# Nanobody substitutions against a DUF721 domain-containing protein

Target, a DUF721 domain-containing protein from Actinomycetota: MSRRAPRPLTAALDSLTAGLAPPGLIAEVQRVWRDAVGAEVARVASPVSERDGTVTVVCESATWAQELELLGPTLAEALNARLRTARVRGLRCRVQR

Starting nanobody, numbered sequentially along the chain: QVQLQESGGGLVQAGGSLRLSCAGSGRIFSDFDMAWFRQAPGKEREFVSSIGKSGAITVYRDSVKGRFTIARDNAANAVYLQMNSLKPEDTAVYYCAAFQLSSFLIYWGQGTQVTVSS

Predicted structure:
């Protein structure tokens, strides 16, 4: 099965569900992640969930998790600068096994 | 390649002030975000403050907000940390870092000791 509708499908779903299920913070973080952290980091680290403003990021290695967590406050501000209303308070990084 | 050298550390009494400086080599200093980290004996290195390439965006660890001020001078290839109302808990080696997340480049300085006596 080939991929057929990457961007228009997302827009169509939003149109069908407008006002019923607005995007959560994690969805907005995922949308801006690559621009906020850059292509190299985005390839090896992905935001997977959010709770009370803390974004959980899964990384390929312990080294990546440690480095990104050290820069957590800086990454939170980079995300917030690209988000309209959401407020990221910090990052928690863990290794995907 | 970027080389970073911290200065301005020393011994100061609680309630006092100290200004750390970080001098960088190279003309591309303006291409980097800058940060200060610190590490107390037996503890992990922790974030203190950061400042974006243009100087417009600053971030502070909660425990230092209102007491510490980060600033940069791209023409001088320097970043500064003004530390006021110092507490014994601020005692640590302070490290300057230059980083560029898009390329995952991080350069560390050698560190400067700050000791706050009660």
């Amino acid at each position: 099965m080939s991929r057929r509708a990457p961007r228009p499908l997302t827009a169509a779903l939003d149109s069908l569900t407008a006002g019923l299920a607005p995007p959560g913070l994690i969805a907005e973080v995922q949308r801006v992640w690559r621009d906020a952290v850059g292509a190299e980091v985005a390839r090896v680290a992905s935001p997977v969930s959010e709770r009370d403003g803390t974004v959980t990021v899964v990384c390929e290695s312990a080294t990546w998790a440690q480095e990104l967590e050290l820069l957590g406050p800086t990454l939170a501000e980079a995300l917030n600068a690209r988000l309209r209303t959401a407020r990221v308070r910090g990052l928690r990084c863990r290794v995907q096994r | 390649q970027v080389q970073l050298q911290e200065s301005g550390g020393g011994l100061v009494q609680a309630g006092g002030s100290l200004r750390l400086s970080c001098a960088g080599s190279g003309r591309i200093f303006s291409d980097f975000d800058m940060a200060w980290f610190r590490q107390a004996p037996g503890k992990e290195r922790e974030f203190v403050s950061s400042i974006g390439k243009s100087g417009a965006i600053t971030v502070y660890r909660d425990s230092v907000k209102g007491r510490f001020t980060i600033a940069r001078d791209n023409a001088a290839n320097a970043v500064y940390l003004q530390m006021n109302s110092l507490k014994p808990e601020d005692t640590a080696v302070y490290y300057c870092a230059a980083f560029q997340l898009s390329s995952f480049l991080i350069y560390w300085g050698q560190g400067t000791q700050v000791t706050v006596s009660s």

All structures and effects on binding described here are computed predictions, not laboratory measurements.

## Trial 1: Gln100Asn + Ser102Asp

Two CDR3 substitutions shorten an amide and add a negative charge. The parent, here the starting nanobody, has no reliable pose, so its contacts are unknown. The variant ranks worse and is not placed reliably either, leaving the cause open.

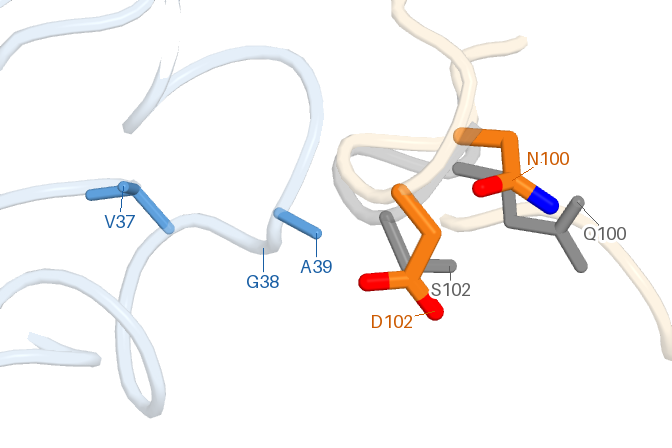
Gln100Asn + Ser102Asp, with old side chains in gray, new ones in orange, and target Val37, Gly38 and Ala39 in blue. These views use one predicted model apiece and draw its polar contacts as dashes; the text follows the consensus of the predictions, so the two can differ.

## Trial 2: Leu101Ala + Phe104Trp

One hydrophobic CDR3 side chain shrinks and another grows, neither with known partners. The modelled interface deteriorates. No dependable contacts emerge to show which substitution is responsible.

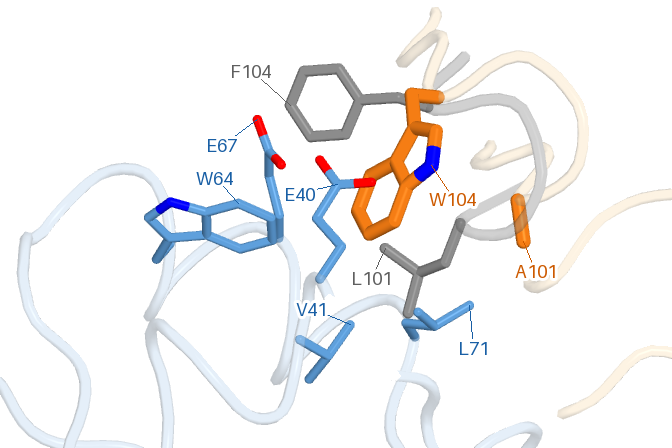
Leu101Ala + Phe104Trp, superposed near target Val41, Trp64 and Leu71.

## Trial 3: Ser50Tyr + Ser102Asn

A CDR2 serine becomes a bulky aromatic and a CDR3 serine becomes an amide. This pair ranks worse than the parent. Its position on the target stays uncertain, offering no structural explanation.

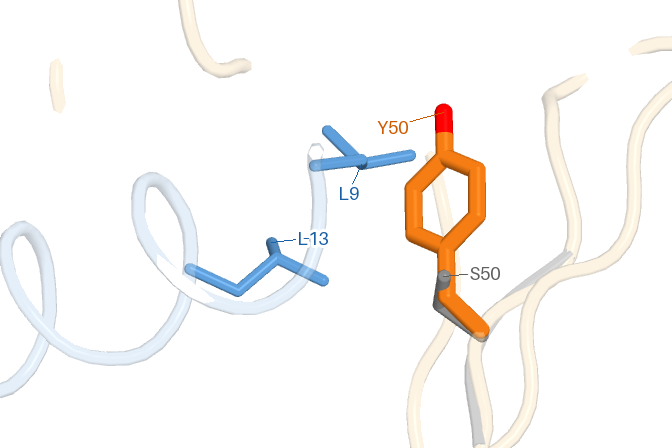
Ser50Tyr, superposed near target Leu9 and Leu13.

## Trial 4: Ser50Asn + Ser102Leu + Phe104Gln

CDR2 gains an amide, while CDR3 becomes more hydrophobic at position 102 and more polar at 104. The result is a worse ranking, again without a pose firm enough to interpret.

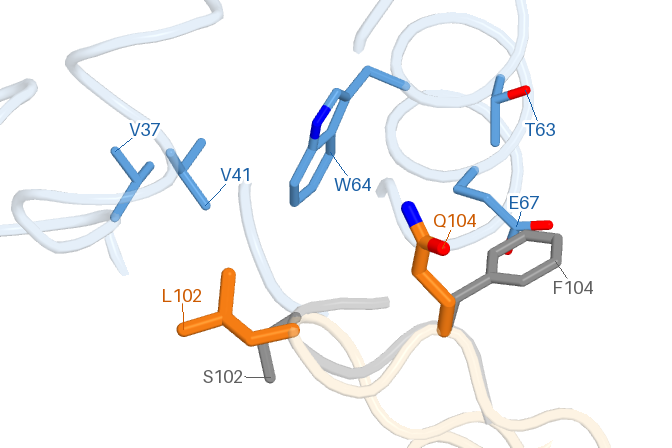
Ser102Leu + Phe104Gln, superposed near target Val37, Val41 and Trp64.

## Trial 5: Phe99Asn + Ser102Gln

Amides replace a ring and a hydroxyl in CDR3. The ranking is essentially unchanged, and the parent stays. Asn99 now rests against target Leu70 and Leu71, while Gln102 finds no lasting partner. Defined contacts alone evidently do not guarantee a gain.

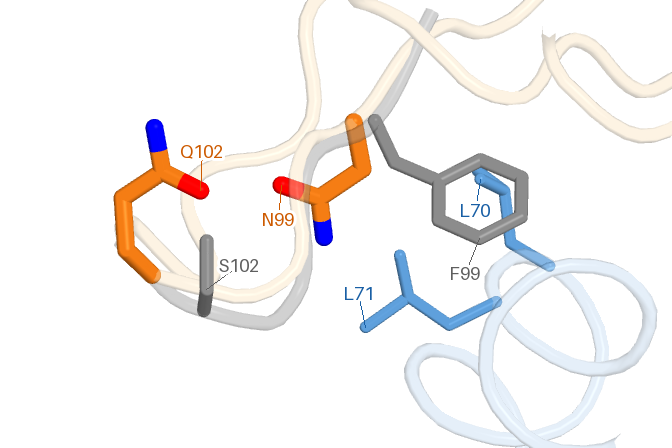
Phe99Asn + Ser102Gln, superposed near target Leu70 and Leu71.

## Trial 6: Phe104Ser + Ile106Val

Both substitutions trim hydrophobic CDR3 side chains whose partners are unknown. The modelled interface deteriorates. Lost nonpolar surface may be the cause, but there is no trustworthy pose to confirm it.

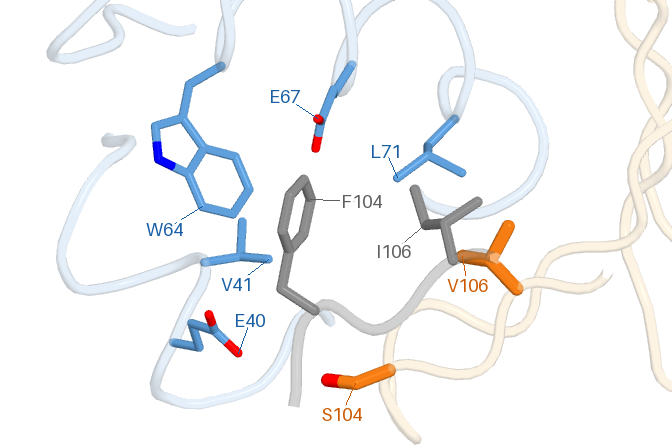
Phe104Ser + Ile106Val beside target Val41, Trp64, Glu67 and Leu71.

## Trial 7: Asp31Glu + Phe104Leu

Still on the starting nanobody, an acidic CDR1 side chain lengthens and a CDR3 ring becomes aliphatic. The variant ranks better and becomes the parent.

Leu104 packs against Glu40, Val41 and Trp64, all in target helices, while Glu31 makes no consistent contact. Leucine plausibly fits this largely nonpolar patch better than a broad, rigid ring, although the two substitutions are not tested separately.

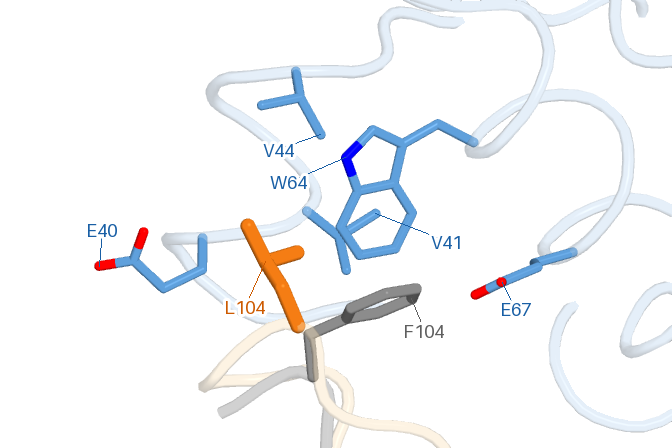
Phe104Leu among target Glu40, Val41, Val44 and Trp64.

## Trial 8: Val59Tyr + Leu101Ile + Ser103Asn

In the parent, CDR2 Val59 lies against target Pro73 and Glu77. In CDR3, Leu101 meets target Val41 and Ser103 has no regular partner. The modelled interface deteriorates sharply, and the pose becomes uncertain. Tyrosine may be too large, or isoleucine's branch near the backbone may disturb packing.

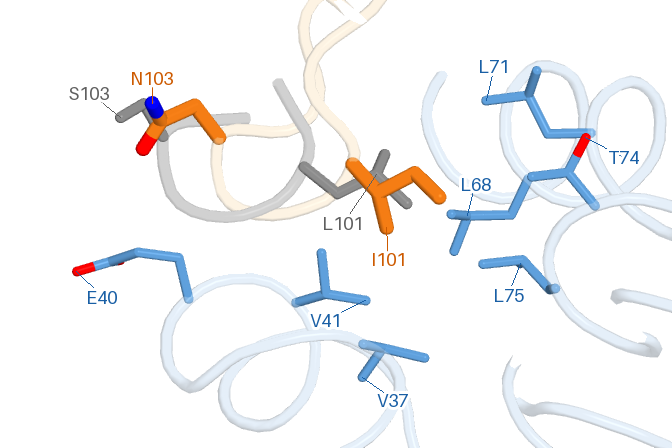
Leu101Ile + Ser103Asn near target Val37, Val41, Leu71 and Leu75.

## Trial 9: Ser54Asp

This substitution puts a negative charge on a CDR2 position with no persistent target contact. The modelled interface improves, and Asp54 is carried forward. The aspartate does not engage the target either, so contacts do not explain the gain.

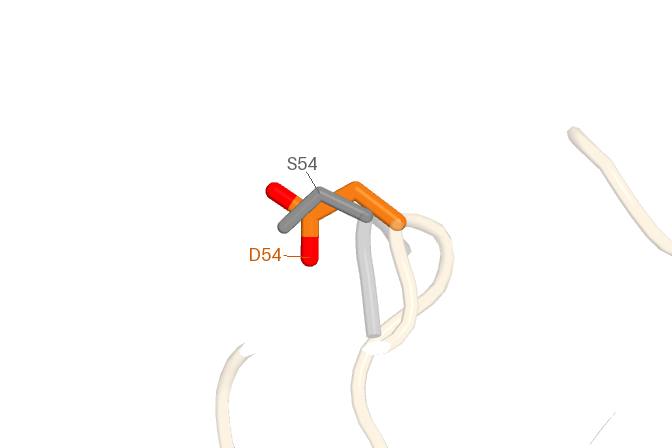
Ser54Asp, with no target residue close enough to draw.

## Trial 10: Ser102Pro + Leu104Tyr

Ser102 only grazes target Glu40, whereas Leu104 sits against target Glu40, Val41 and Trp64. Replacing both ranks far worse, and the nanobody loses its defined placement. Tyrosine may crowd the site that leucine fills, and proline may restrict the CDR3 backbone unfavorably.

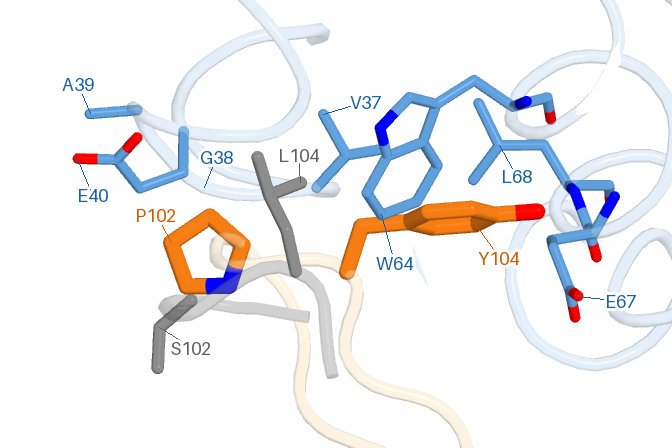
Ser102Pro + Leu104Tyr, superposed near target Val37, Glu40 and Trp64.

## Trial 11: Leu104Asp + Ile106Phe

An acid replaces the leucine on target Glu40, Val41 and Trp64, and a ring replaces the isoleucine on target Glu67. A large deterioration follows, with no reliable pose. Aspartate would be costly to bury and could repel target Glu40, though the bulk of Phe106 may also contribute.

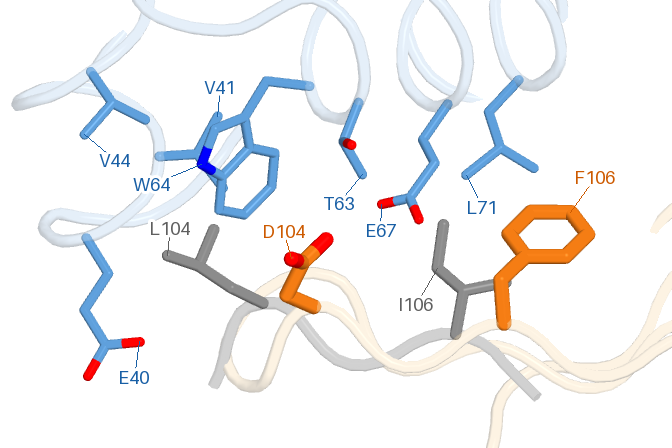
Leu104Asp + Ile106Phe beside target Glu40, Val41, Trp64 and Glu67.

## Trial 12: Ser102Gly

Ser102, in slight contact with target Glu40, loses its side chain. The variant ranks about level with the parent and is not kept.

Gly102 brushes target Val37, Gly38, Glu40 and Val41, and binder Leu104 trades target Glu40 for Leu68. Binder Phe37 loses target Leu71, and binder Leu101 loses target Val41. The more flexible loop seems to redistribute packing without net benefit.

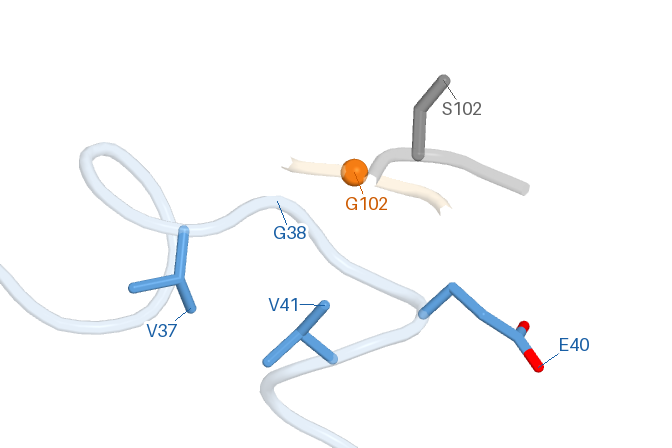
Ser102Gly beside target Val37, Gly38, Glu40 and Val41.

## Trial 13: Gln100Ser + Ser102Glu + Ile106Met

Within CDR3, Gln100 has no stable target contact, Ser102 skims target Glu40, and Ile106 leans on target Glu67. The modelled interface improves, so all three substitutions enter the parent.

Ser100 and Glu102 make little or no contact, like their predecessors, while Met106 keeps target Glu67 and also reaches Leu71. Methionine's longer, flexible chain could explain the gain, but its effect is not isolated.

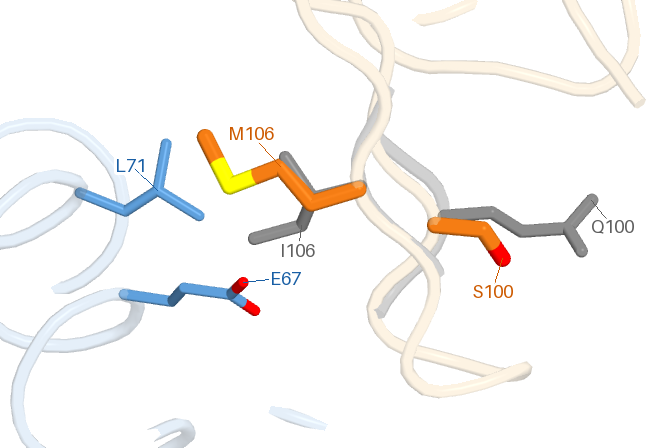
Gln100Ser + Ile106Met with target Glu67 and Leu71.

## Trial 14: Ser50Asn + Met106Ile

CDR2 Ser50 hydrogen-bonds to target Thr74, and Met106 spans target Glu67 and Leu71. With both replaced, the design ranks far worse and cannot be placed with confidence. Earlier parents hold a pose with Ile106, so disruption of the serine's hydrogen bond is the likelier cause, though the reversion may add to it.

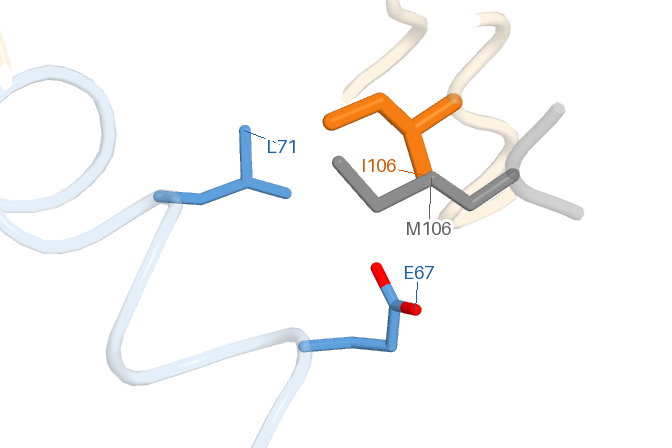
Met106Ile beside target Glu67 and Leu71.

## Trial 15: Ile57Asp + Phe99Met + Leu104Ile

CDR2 Ile57 just reaches target Glu77, Phe99 covers target Leu71 and Thr74, and Leu104 contacts target Glu40, Val41 and Trp64. The modelled interface deteriorates severely, leaving no clear pose. Repulsion between acids, loss of the ring and altered branching are all plausible causes that this trial cannot separate.

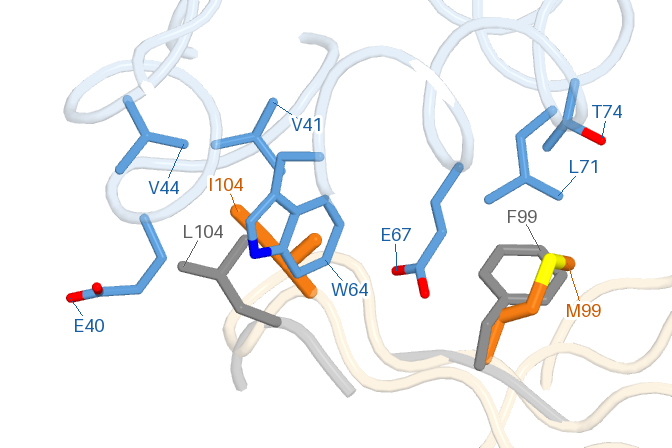
Phe99Met + Leu104Ile, superposed near target Val41, Trp64, Leu71 and Thr74.

## Trial 16: Ser50Glu

A longer, charged side chain replaces the serine that hydrogen-bonds to target Thr74. This single substitution ranks far worse, and the pose is no longer dependable. The site probably has room for a small hydroxyl group but not for a carboxylate that must shed its water.

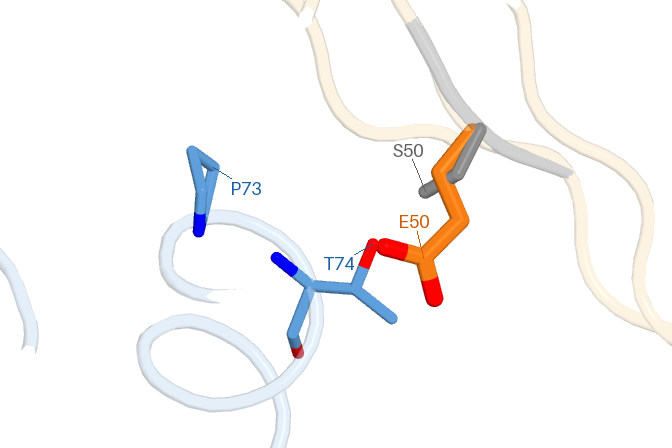
Ser50Glu, superposed near target Pro73 and Thr74.

## Trial 17: Gly52Ser + Ser103Arg

Neither Gly52 in CDR2 nor Ser103 in CDR3 touches the target consistently. The variant ranks better, and both substitutions are kept. The new residues also lack lasting contacts, so the reason is unclear. Serine might stiffen CDR2, or arginine might complement the site's acidic residues from a distance.

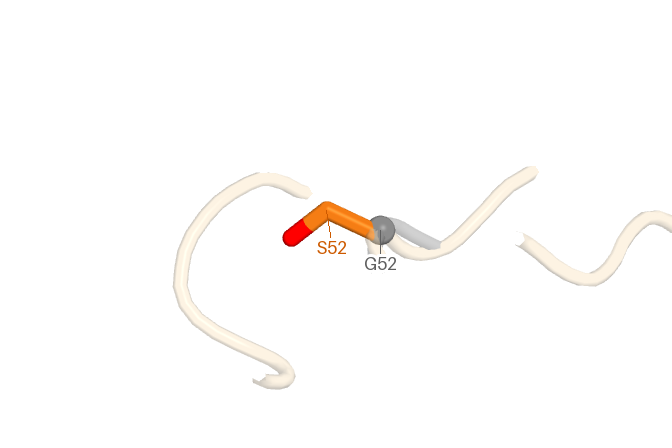
Gly52Ser, with no target residue near enough to show.

## Asp31Glu + Gly52Ser + Ser54Asp + Gln100Ser + Ser102Glu + Ser103Arg + Phe104Leu + Ile106Met

The best design combines the substitutions from trials 7, 9, 13 and 17. It ranks far better than the starting nanobody, and its interface is predicted with confidence.

Final sequence: QVQLQESGGGLVQAGGSLRLSCAGSGRIFSEFDMAWFRQAPGKEREFVSSISKDGAITVYRDSVKGRFTIARDNAANAVYLQMNSLKPEDTAVYYCAAFSLERLLMYWGQGTQVTVSS

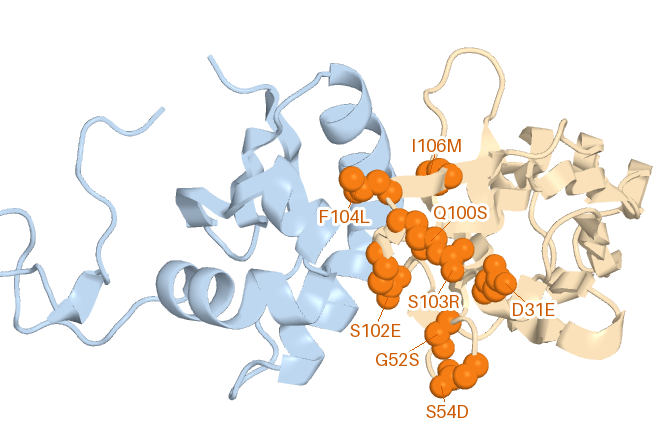
The final complex, with the target pale blue, the binder pale orange, and side chains that differ from the start as orange spheres.

## What the target wants from a binder

The predictions favor well-fitted hydrophobic side chains across the target's helices. In CDR3, Leu104 packs against target Glu40, Val41, Val44 and Trp64, with Leu101 also on target Val41. Aromatic Phe99 covers target Leu71 and Thr74, and flexible Met106 spans target Glu67 and Leu71.

Framework aromatics extend this surface: Phe37 meets target Leu70 and Leu71, Phe47 meets target Pro73, and Trp108 meets target Leu70. None of the three is varied. CDR2 supplies compact Val59 against target Pro73 and Glu77, and small, polar Ser50 for the hydrogen bond to target Thr74.

The predictions disfavor larger residues at binder position 50, most clearly glutamate. At position 104 they favor leucine over aromatic, polar or charged residues and even isoleucine, although every such comparison includes other substitutions. The same caveat applies to avoiding rings at 59 and 106. Binder positions with little or no contact (31, 52, 54, 100, 102 and 103) can accommodate polar or charged residues, and Ser54Asp shows that such a position can improve predicted binding on its own.